# Minibinder contacts along an exposed strand of an oligoketide cyclase/lipid transport protein

A binder at this site has to pair with the backbone of an exposed strand and cover the hydrophobic side chains beside it, all amid lysine, arginine and aspartate charges. The target was an oligoketide cyclase/lipid transport protein from Gammaproteobacteria, and the binder was a 63-residue minibinder. All structures and outcomes were computed, not measured, with each outcome reflecting how a structure prediction model rated the mutant's interface.

Target sequence: MAVVEKSALVQHSAGEMYRLVNDVEQYQNFLPWCKSSRLVSLEGDTMIGELVVAKSGVTQSFSTRNTLTENRRVELQLDKGPFKRLTGQWEFTPLREDACKVSLRLEFEFSGRLMNAAFGAVFSQIANTMVDSFCKRADEIYAN

Starting binder: VPLSQEERYILIINYMEERRKKGKGKRYPFLSSSEGEDEEEEEEEKENQEVLREAEEYIRRHQ

Predicted structure:
């Protein structure tokens, strides 16, 4: 069992940060580890997204089922992938009209097969960089 | 009366705006530390911790 918990204060609104995180199809355009990303389905407040990770010689896909609370929260559950379990939560806490706290908590455990150890190391590395990556992207898109 | 966590976060953001207006670079602090994989990330974390220390001093002066 691994836990990643990261947060940052940003000079962008909660809605702006929520939109960036929820725009799964754009991940492949700015996350160096994301070979491809796609929206599999969206029905009501439930989204399924799929990512293909390519980093350090590892290529692996996985998908999550995301429960959406507009402008505030994205909750993640494993849909398909080499995980025994994967759950997570993004929270976007408004502080000012133009600022928020961005938080990510991920809990994950990999299937115990030897071939999944390399993915496990890569995913842990990626998970620790997620908040920073989106904060940097927000600065690029919403330049002040 | 102690500041709420939300009030502290707002003061940190206000400090970061002042800091940016003075041309001091980093736009946002991370509230949790990250373990850097390379020298650039280690330098960013050192700067982040320095900014957080400066922000705590700012907060102390505005209580």
């Amino acid at each position: 069992m691994a836990v990643v918990e990261k947060s940052a204060l940003v000079q962008h609104s909660a809605g702006e940060m929520y939109r960036l995180v929820n725009d799964v199809e754009q991940y492949q355009n700015f996350l160096p580890w994301c070979k491809s990303s796609r929206l599999v389905s969206l029905e009501g407040d439930t989204m399924i997204g799929e990512l293909v990770v390519a980093k350090s010689g590892v290529t692996q896909s996985f998908s999550t089922r995301n429960t959406l609370t507009e402008n505030r929260r994205v909750e993640l559950q494993l849909d398909k992938g080499p995980f025994k379990r994967l759950t997570g939560q993004w929270e976007f806490t408004p502080l000012r009209e133009d600022a928020c706290k961005v938080s990510l908590r991920l809990e994950f455990e990999f299937s115990g097969r030897l071939m999944n150890a390399a993915f496990g190391a890569v995913f842990s590395q990626i998970a620790n960089t997620m908040v920073d990556s989106f904060c940097k992207r927000a600065d690029e898109i919403y330049a002040n | 009366v102690p500041l709420s966590q939300e009030e502290r976060y707002i003061l940190i953001i206000n400090y970061m705006e002042e800091r940016r207006k003075k041309g001091k670079g980093k736009r946002y602090p991370f509230l949790s530390s990250s373990e850097g994989e390379d020298e650039e990330e280690e330098e960013e974390e050192k700067e982040n911790q320095e900014v957080l220390r400066e922000a705590e001093e700012y907060i102390r002066r505005h209580q």

In the starting model, binder P29 and L31 made backbone hydrogen bonds with target L9 and S7. The binder's helix 1 lay against target L9, L95 and R96, while binder Y28 and F30 reached the target's helical stretch from V131 to D139. Each mutant was made from, and compared with, the incumbent, meaning the best design up to that point. Changes always refer to binder positions.

## Helix 1 and the strand pairing

Changing N to D at position 14 left the ranking about the same. The asparagine's hydrogen bond to target R96 became a salt bridge, but an ion pair near solvent may be worth little more than the neutral bond it replaces. The starting design remained the incumbent.

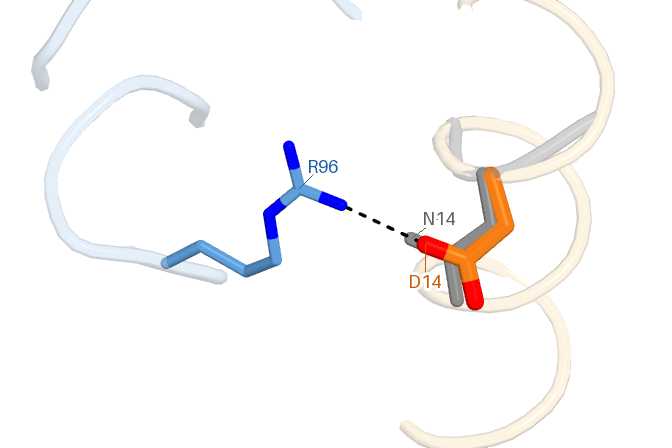
N to D at position 14 beside target R96, with the old side chain gray, the new one orange and the target blue. Dashes in these pictures mark polar contacts in a single prediction; the discussion ignores those that don't recur across predictions.

A mutant combining Y to K at position 28 with F to Q at position 30 ranked far lower. Binder Y28 had covered target V10, C135 and D139, and binder F30 had rested on target A8, V131 and D132. The model could not place the mutant reliably. Flexible polar chains probably replaced this ring packing poorly, though the two changes were not separated.

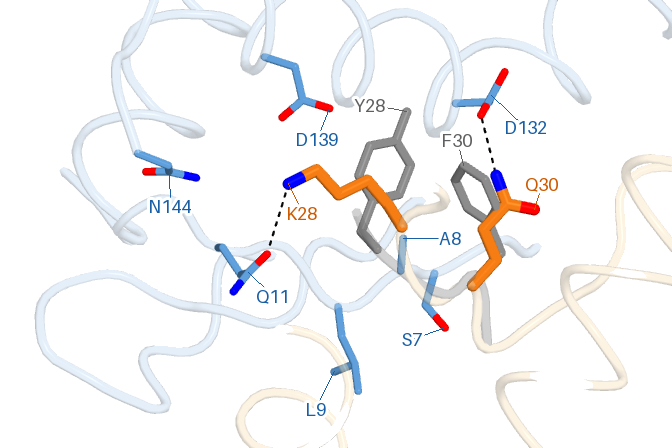
Y to K at position 28 and F to Q at position 30, with target residues including A8, L9, D132 and D139.

L to E at position 31 was expected to reduce affinity sharply. The leucine had paired its backbone with target S7 and leaned on target L9 and K101, whereas the mutant had no dependable binding mode. Even with a lysine nearby, a carboxylate was apparently a poor substitute for nonpolar cover here.

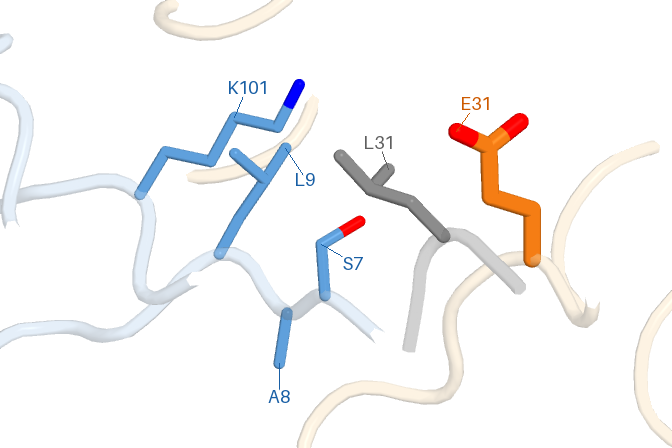
L to E at position 31, with target S7, A8, L9 and K101.

Y to P at position 9, together with M to F at position 16, came out far behind in the prediction, and the binder's placement became uncertain. The tyrosine had contacted target L9, L95 and K101, while the methionine only grazed target Q11. Proline may have distorted helix 1, but an effect of the phenylalanine could not be excluded.

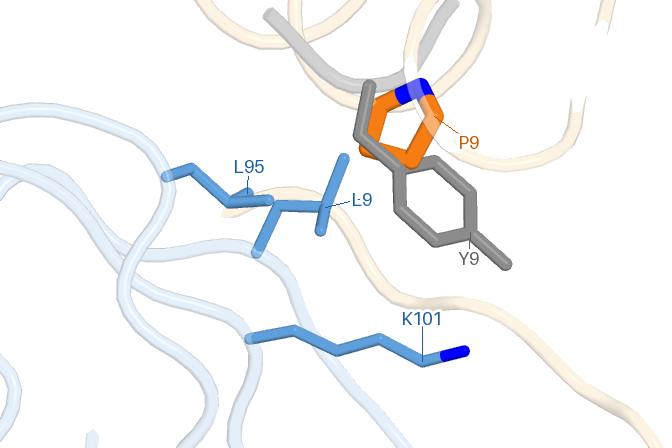
Y to P at position 9, with target L9, L95 and K101.

## The faces of helices 1 and 2

The pair E to N at position 6 and E to Q at position 44 was about level by the score. Binder N6 settled against target L95, which the glutamate had hardly reached. Position 44 gave up both a salt bridge to target K136 and a close approach to the like-charged target D132, effects that may have offset each other. Binder E37 also lost contact with target Q125. Neither change was kept.

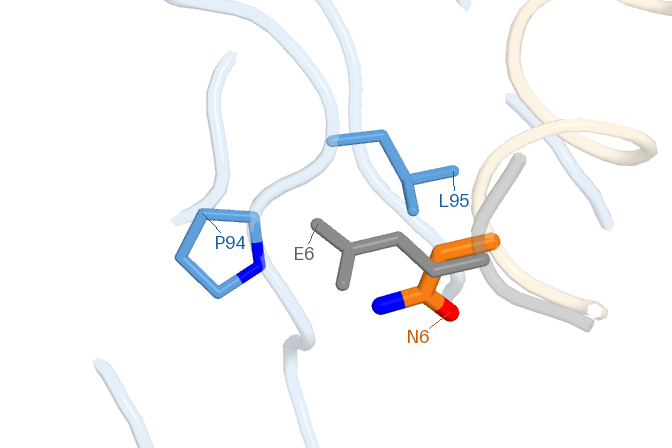
E to N at position 6, with target P94 and L95.

With I to N at position 12 and E to D at position 44, the mutant was far inferior by the score and gave no trustworthy complex. The isoleucine had lain against target L9, and the glutamate near target D132 and K136. Since position 44 had already tolerated glutamine, the loss of hydrophobic packing at position 12 was the likelier cause.

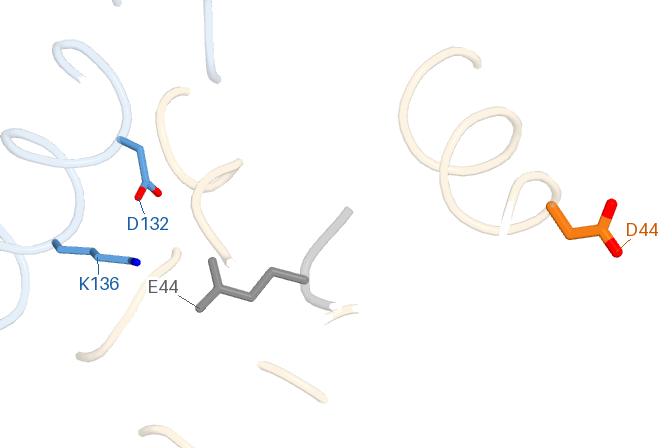
E to D at position 44, with the mutant laid onto the earlier design's pose beside target D132 and K136.

E to Y at position 6 plus I to D at position 13 ranked far lower. Binder E6 had been peripheral, but binder I13 had sat among target L9, L95 and A99. Burying a charge there would plausibly be costly, although the paired changes and the uncertain docking left this an inference.

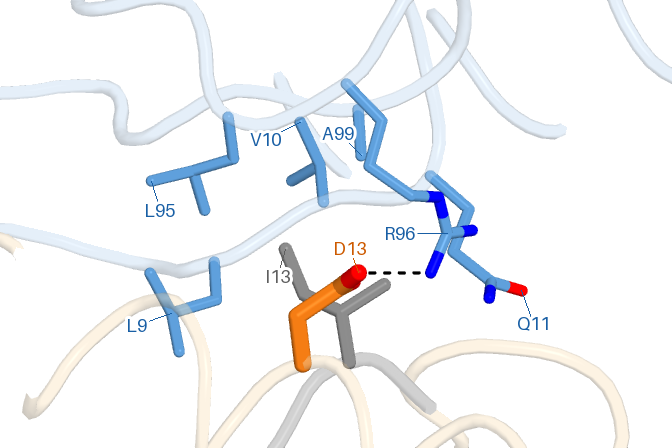
I to D at position 13, with target residues including L9, L95 and A99.

On its own, I to W at position 13 was expected to reduce affinity greatly. The isoleucine's fit against target L9, L95 and A99 gave way to a complex that the model could not resolve. Hydrophobicity alone was evidently insufficient, and the indole was probably too large for the space.

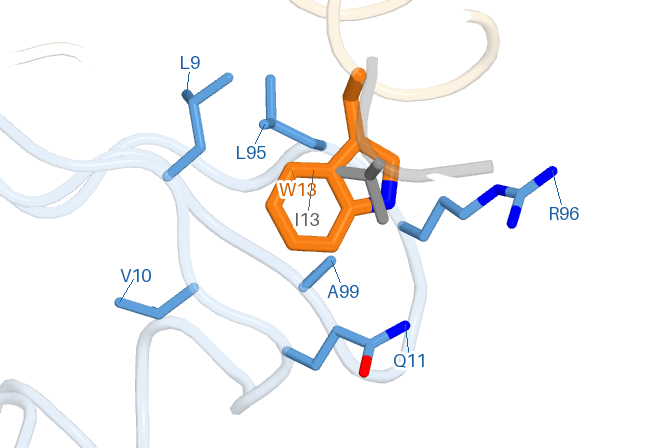
I to W at position 13, with target L9, V10, Q11, L95, R96 and A99.

## The loops, the strand and the middle of helix 1

The charge reversal E to R at position 37 made no appreciable difference to the ranking and was not retained. The glutamate had touched and hydrogen-bonded to target Q125, while the arginine found no consistent partner. This loop contact therefore seemed dispensable.

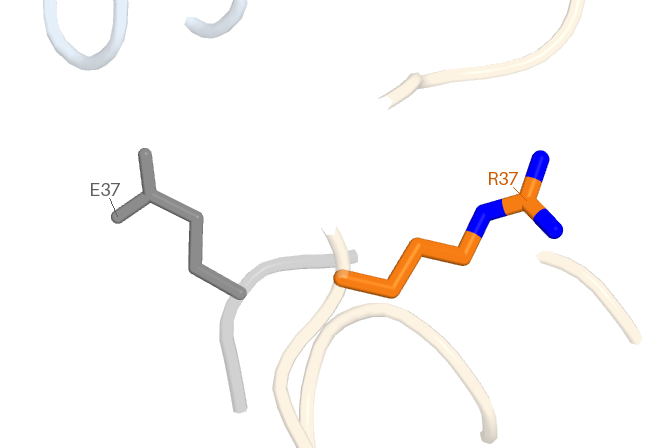
E to R at position 37, with the old binder laid onto the new pose and no target residue near enough to draw.

Combining I to Y at position 13 with R to E at position 20 put the mutant far behind in the prediction, without a reliable bound arrangement. Another large ring in place of the isoleucine fitted the idea of limited room between target L9, L95 and A99. However, binder R20 had hydrogen-bonded to target Q11, so its replacement might also have contributed.

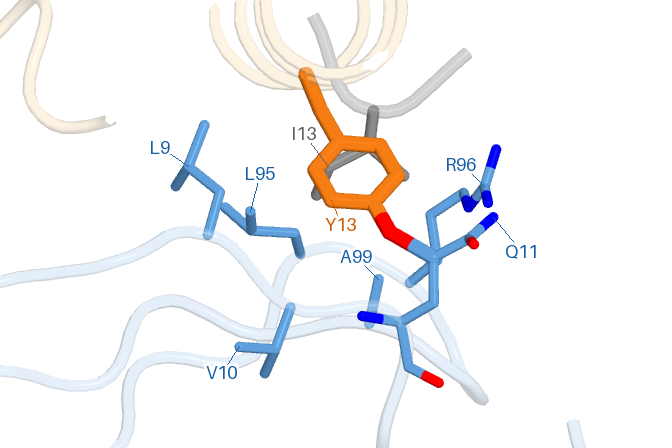
I to Y at position 13, with target residues including L9, Q11, L95 and A99.

R to M at position 27 with Y to W at position 28 ranked about even with the incumbent. The methionine lost the arginine's contacts with target D139 and N144. The tryptophan preserved the tyrosine's packing against target V10, C135 and D139, lay against target K136, and hydrogen-bonded to D139 instead of the K136 backbone. This surface appeared to accept a larger aromatic, although a gain and a loss could have cancelled. Neither change was carried forward.

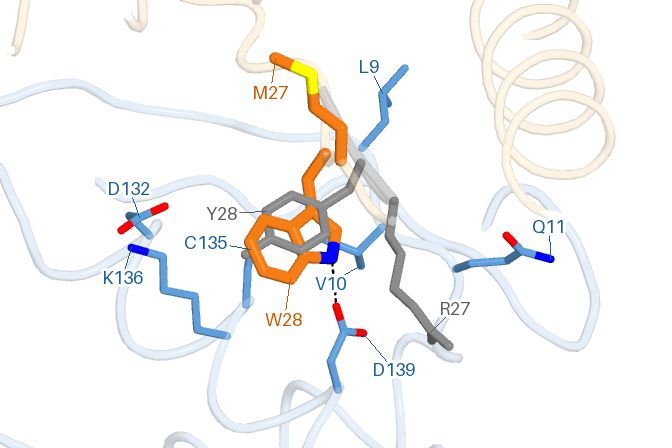
Y to W at position 28 and R to M at position 27, with target residues including V10, C135, K136 and D139.

I to H at position 12 was far inferior by the score. The isoleucine had packed against target L9, and with histidine the binder had no well-defined placement. Together with the earlier asparagine mutant, this suggested that the position needed a nonpolar side chain.

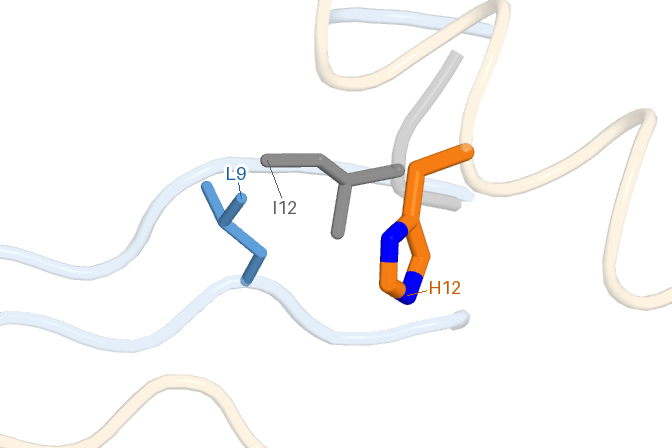
I to H at position 12, with target L9.

Changing E to H at position 17 was expected to reduce affinity. The glutamate had formed a salt bridge with target R96 despite lying near the acidic target D98, and the histidine instead hydrogen-bonded to target Q11. The new bond apparently did not repay the lost ion pair. Binder E37 also let go of target Q125, but that had been harmless before.

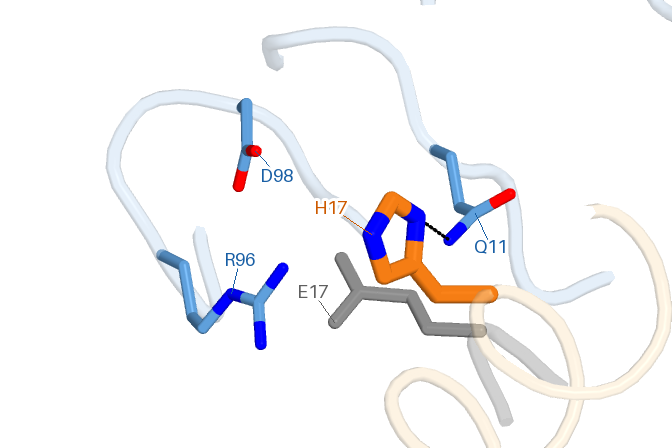
E to H at position 17, with target Q11, R96 and D98.

## The strand's flanks and the rim of helix 1

S to N at position 32 came out ahead in the prediction. The serine had hydrogen-bonded to the backbone of target S7. The asparagine kept that bond, added one to the S7 side chain and packed against target K6, probably helped by the longer reach of its amide. Binder Y28 also gained packing and hydrogen bonds with target D132, while binder E44 no longer sat close to that like charge and binder E37 left target Q125. This mutant became the incumbent, carrying N32 forward.

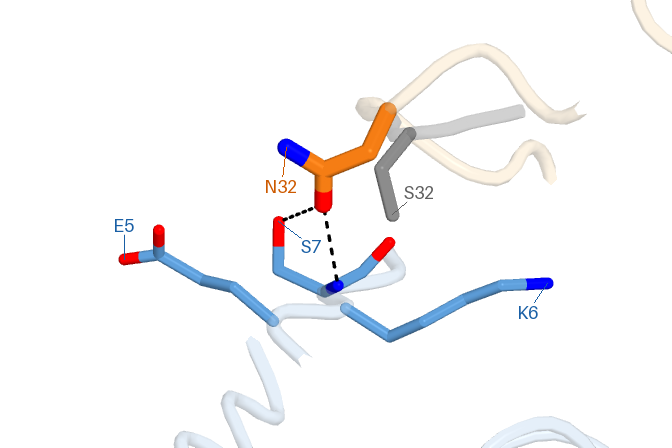
S to N at position 32, with target E5, K6 and S7.

N to F at position 14 with K to A at position 26 ranked far lower than the new incumbent and could not be docked with confidence. Binder N14 had hydrogen-bonded to target R96, whereas binder K26 only brushed target D139. Replacing the arginine's polar partner with a bulky ring was a plausible cause, but neither change was tested alone.

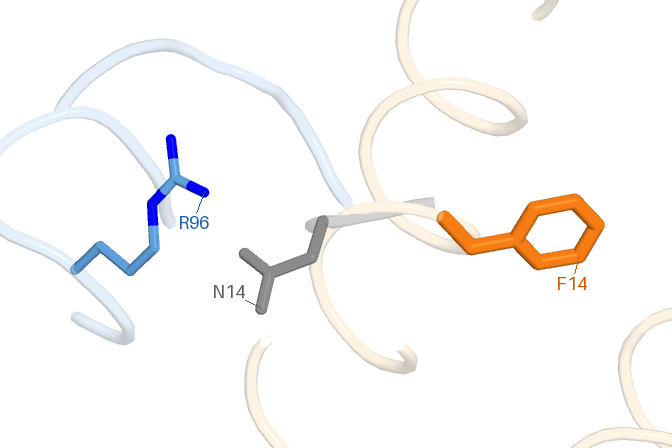
N to F at position 14, with the mutant laid onto the earlier design's pose beside target R96.

The mutant with E to W at position 6 was inferior by the score. The tryptophan packed against target L95, which the glutamate had only skimmed, but binder I10 lost its packing with target R96 and binder Y28 lost its packing with target D132. Accommodating the large ring may have nudged the binder away from other contacts.

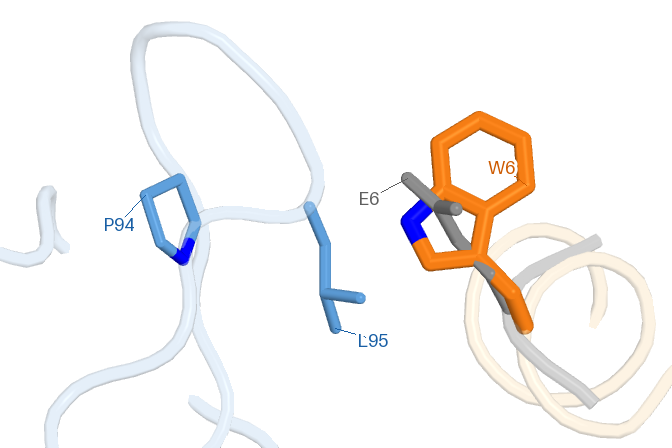
E to W at position 6, with target P94 and L95.

N to E at position 14 left predicted affinity essentially unchanged, and the incumbent stood. The hydrogen bond to target R96 dwindled to a marginal touch. Elsewhere, binder P29 gained packing with target L9 and binder Y28 lost packing with target D132. As with aspartate, the exact interaction of a polar residue here seemed to matter little.

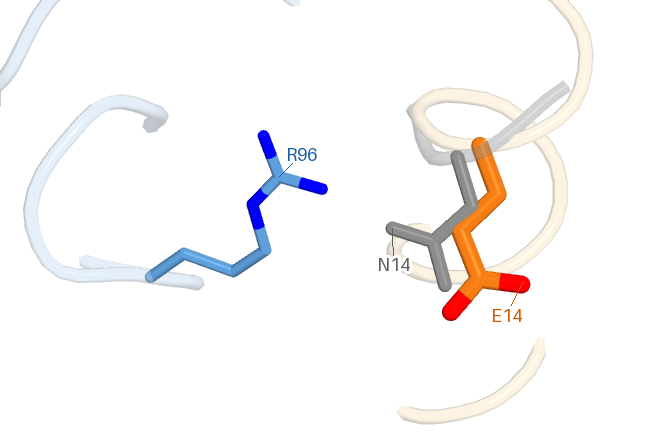
N to E at position 14, with target R96.

Y to E at position 9 together with P to V at position 29 was expected to enhance affinity greatly, and both changes entered the incumbent. Binder E9 retained the tyrosine's contacts with target L9, L95 and K101 and added a salt bridge to K101. Binder V29 kept the backbone bond to target L9 and now packed against that residue as well.

Valine suits a strand better than proline, which may explain why binder R27 gained a backbone pairing with target Q11. Binder M16 and R27 also packed against that glutamine, while binder I13 lost contact with target L95 and binder Y28 lost its hydrogen bonds to target D132. The gain could not be assigned to either change alone.

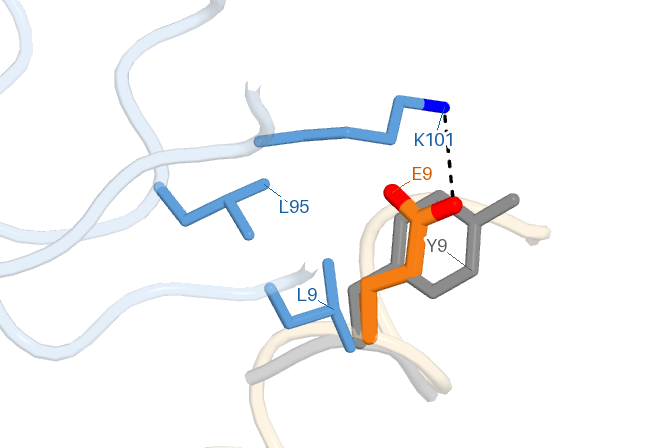
Y to E at position 9, with target L9, L95 and K101.

## The whole interface

The best design overall carried Y to E at position 9, P to V at position 29 and S to N at position 32. It ranked far higher than the starting design, and its interface was predicted with confidence.

Final binder: VPLSQEEREILIINYMEERRKKGKGKRYVFLNSSEGEDEEEEEEEKENQEVLREAEEYIRRHQ

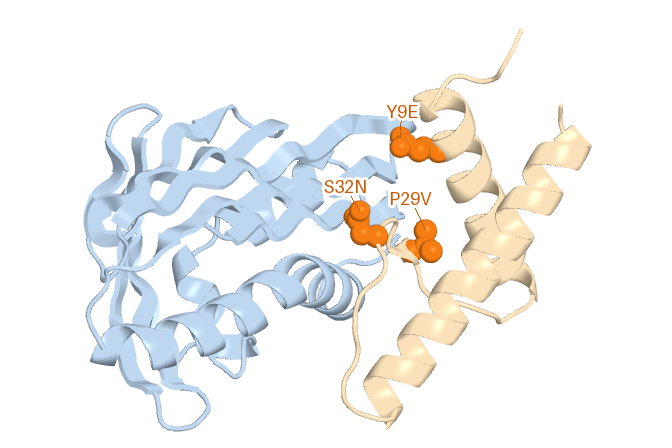
The final complex, with the target pale blue, the binder pale orange and the side chains that differ from the start as orange spheres.

The predictions favored a binder whose positions 27, 29 and 31 paired through the backbone with target Q11, L9 and S7, with hydrophobic packing on both sides. On one side, aliphatic binder residues I12, I13 and L31 gathered around target L9. On the other, aromatics at binder positions 28 and 30 covered target V10, A8 and the adjoining helix, with tyrosine or tryptophan accepted at 28.

Around this core, the predictions favored asparagine at binder position 32 for target K6 and S7, glutamate at 17 for target R96, and a polar residue at 14. Glutamate at binder position 9, facing target K101, and valine at 29 were favored as a pair. The contacts of binder positions 37 and 44 appeared expendable.

The single changes to avoid, by these predictions, were histidine at 12 or 17, tryptophan at 6 or 13, and glutamate at 31. Paired changes also cast suspicion on proline at 9, asparagine at 12, aspartate or tyrosine at 13, phenylalanine at 14, and flexible polar replacements for the rings at 28 and 30.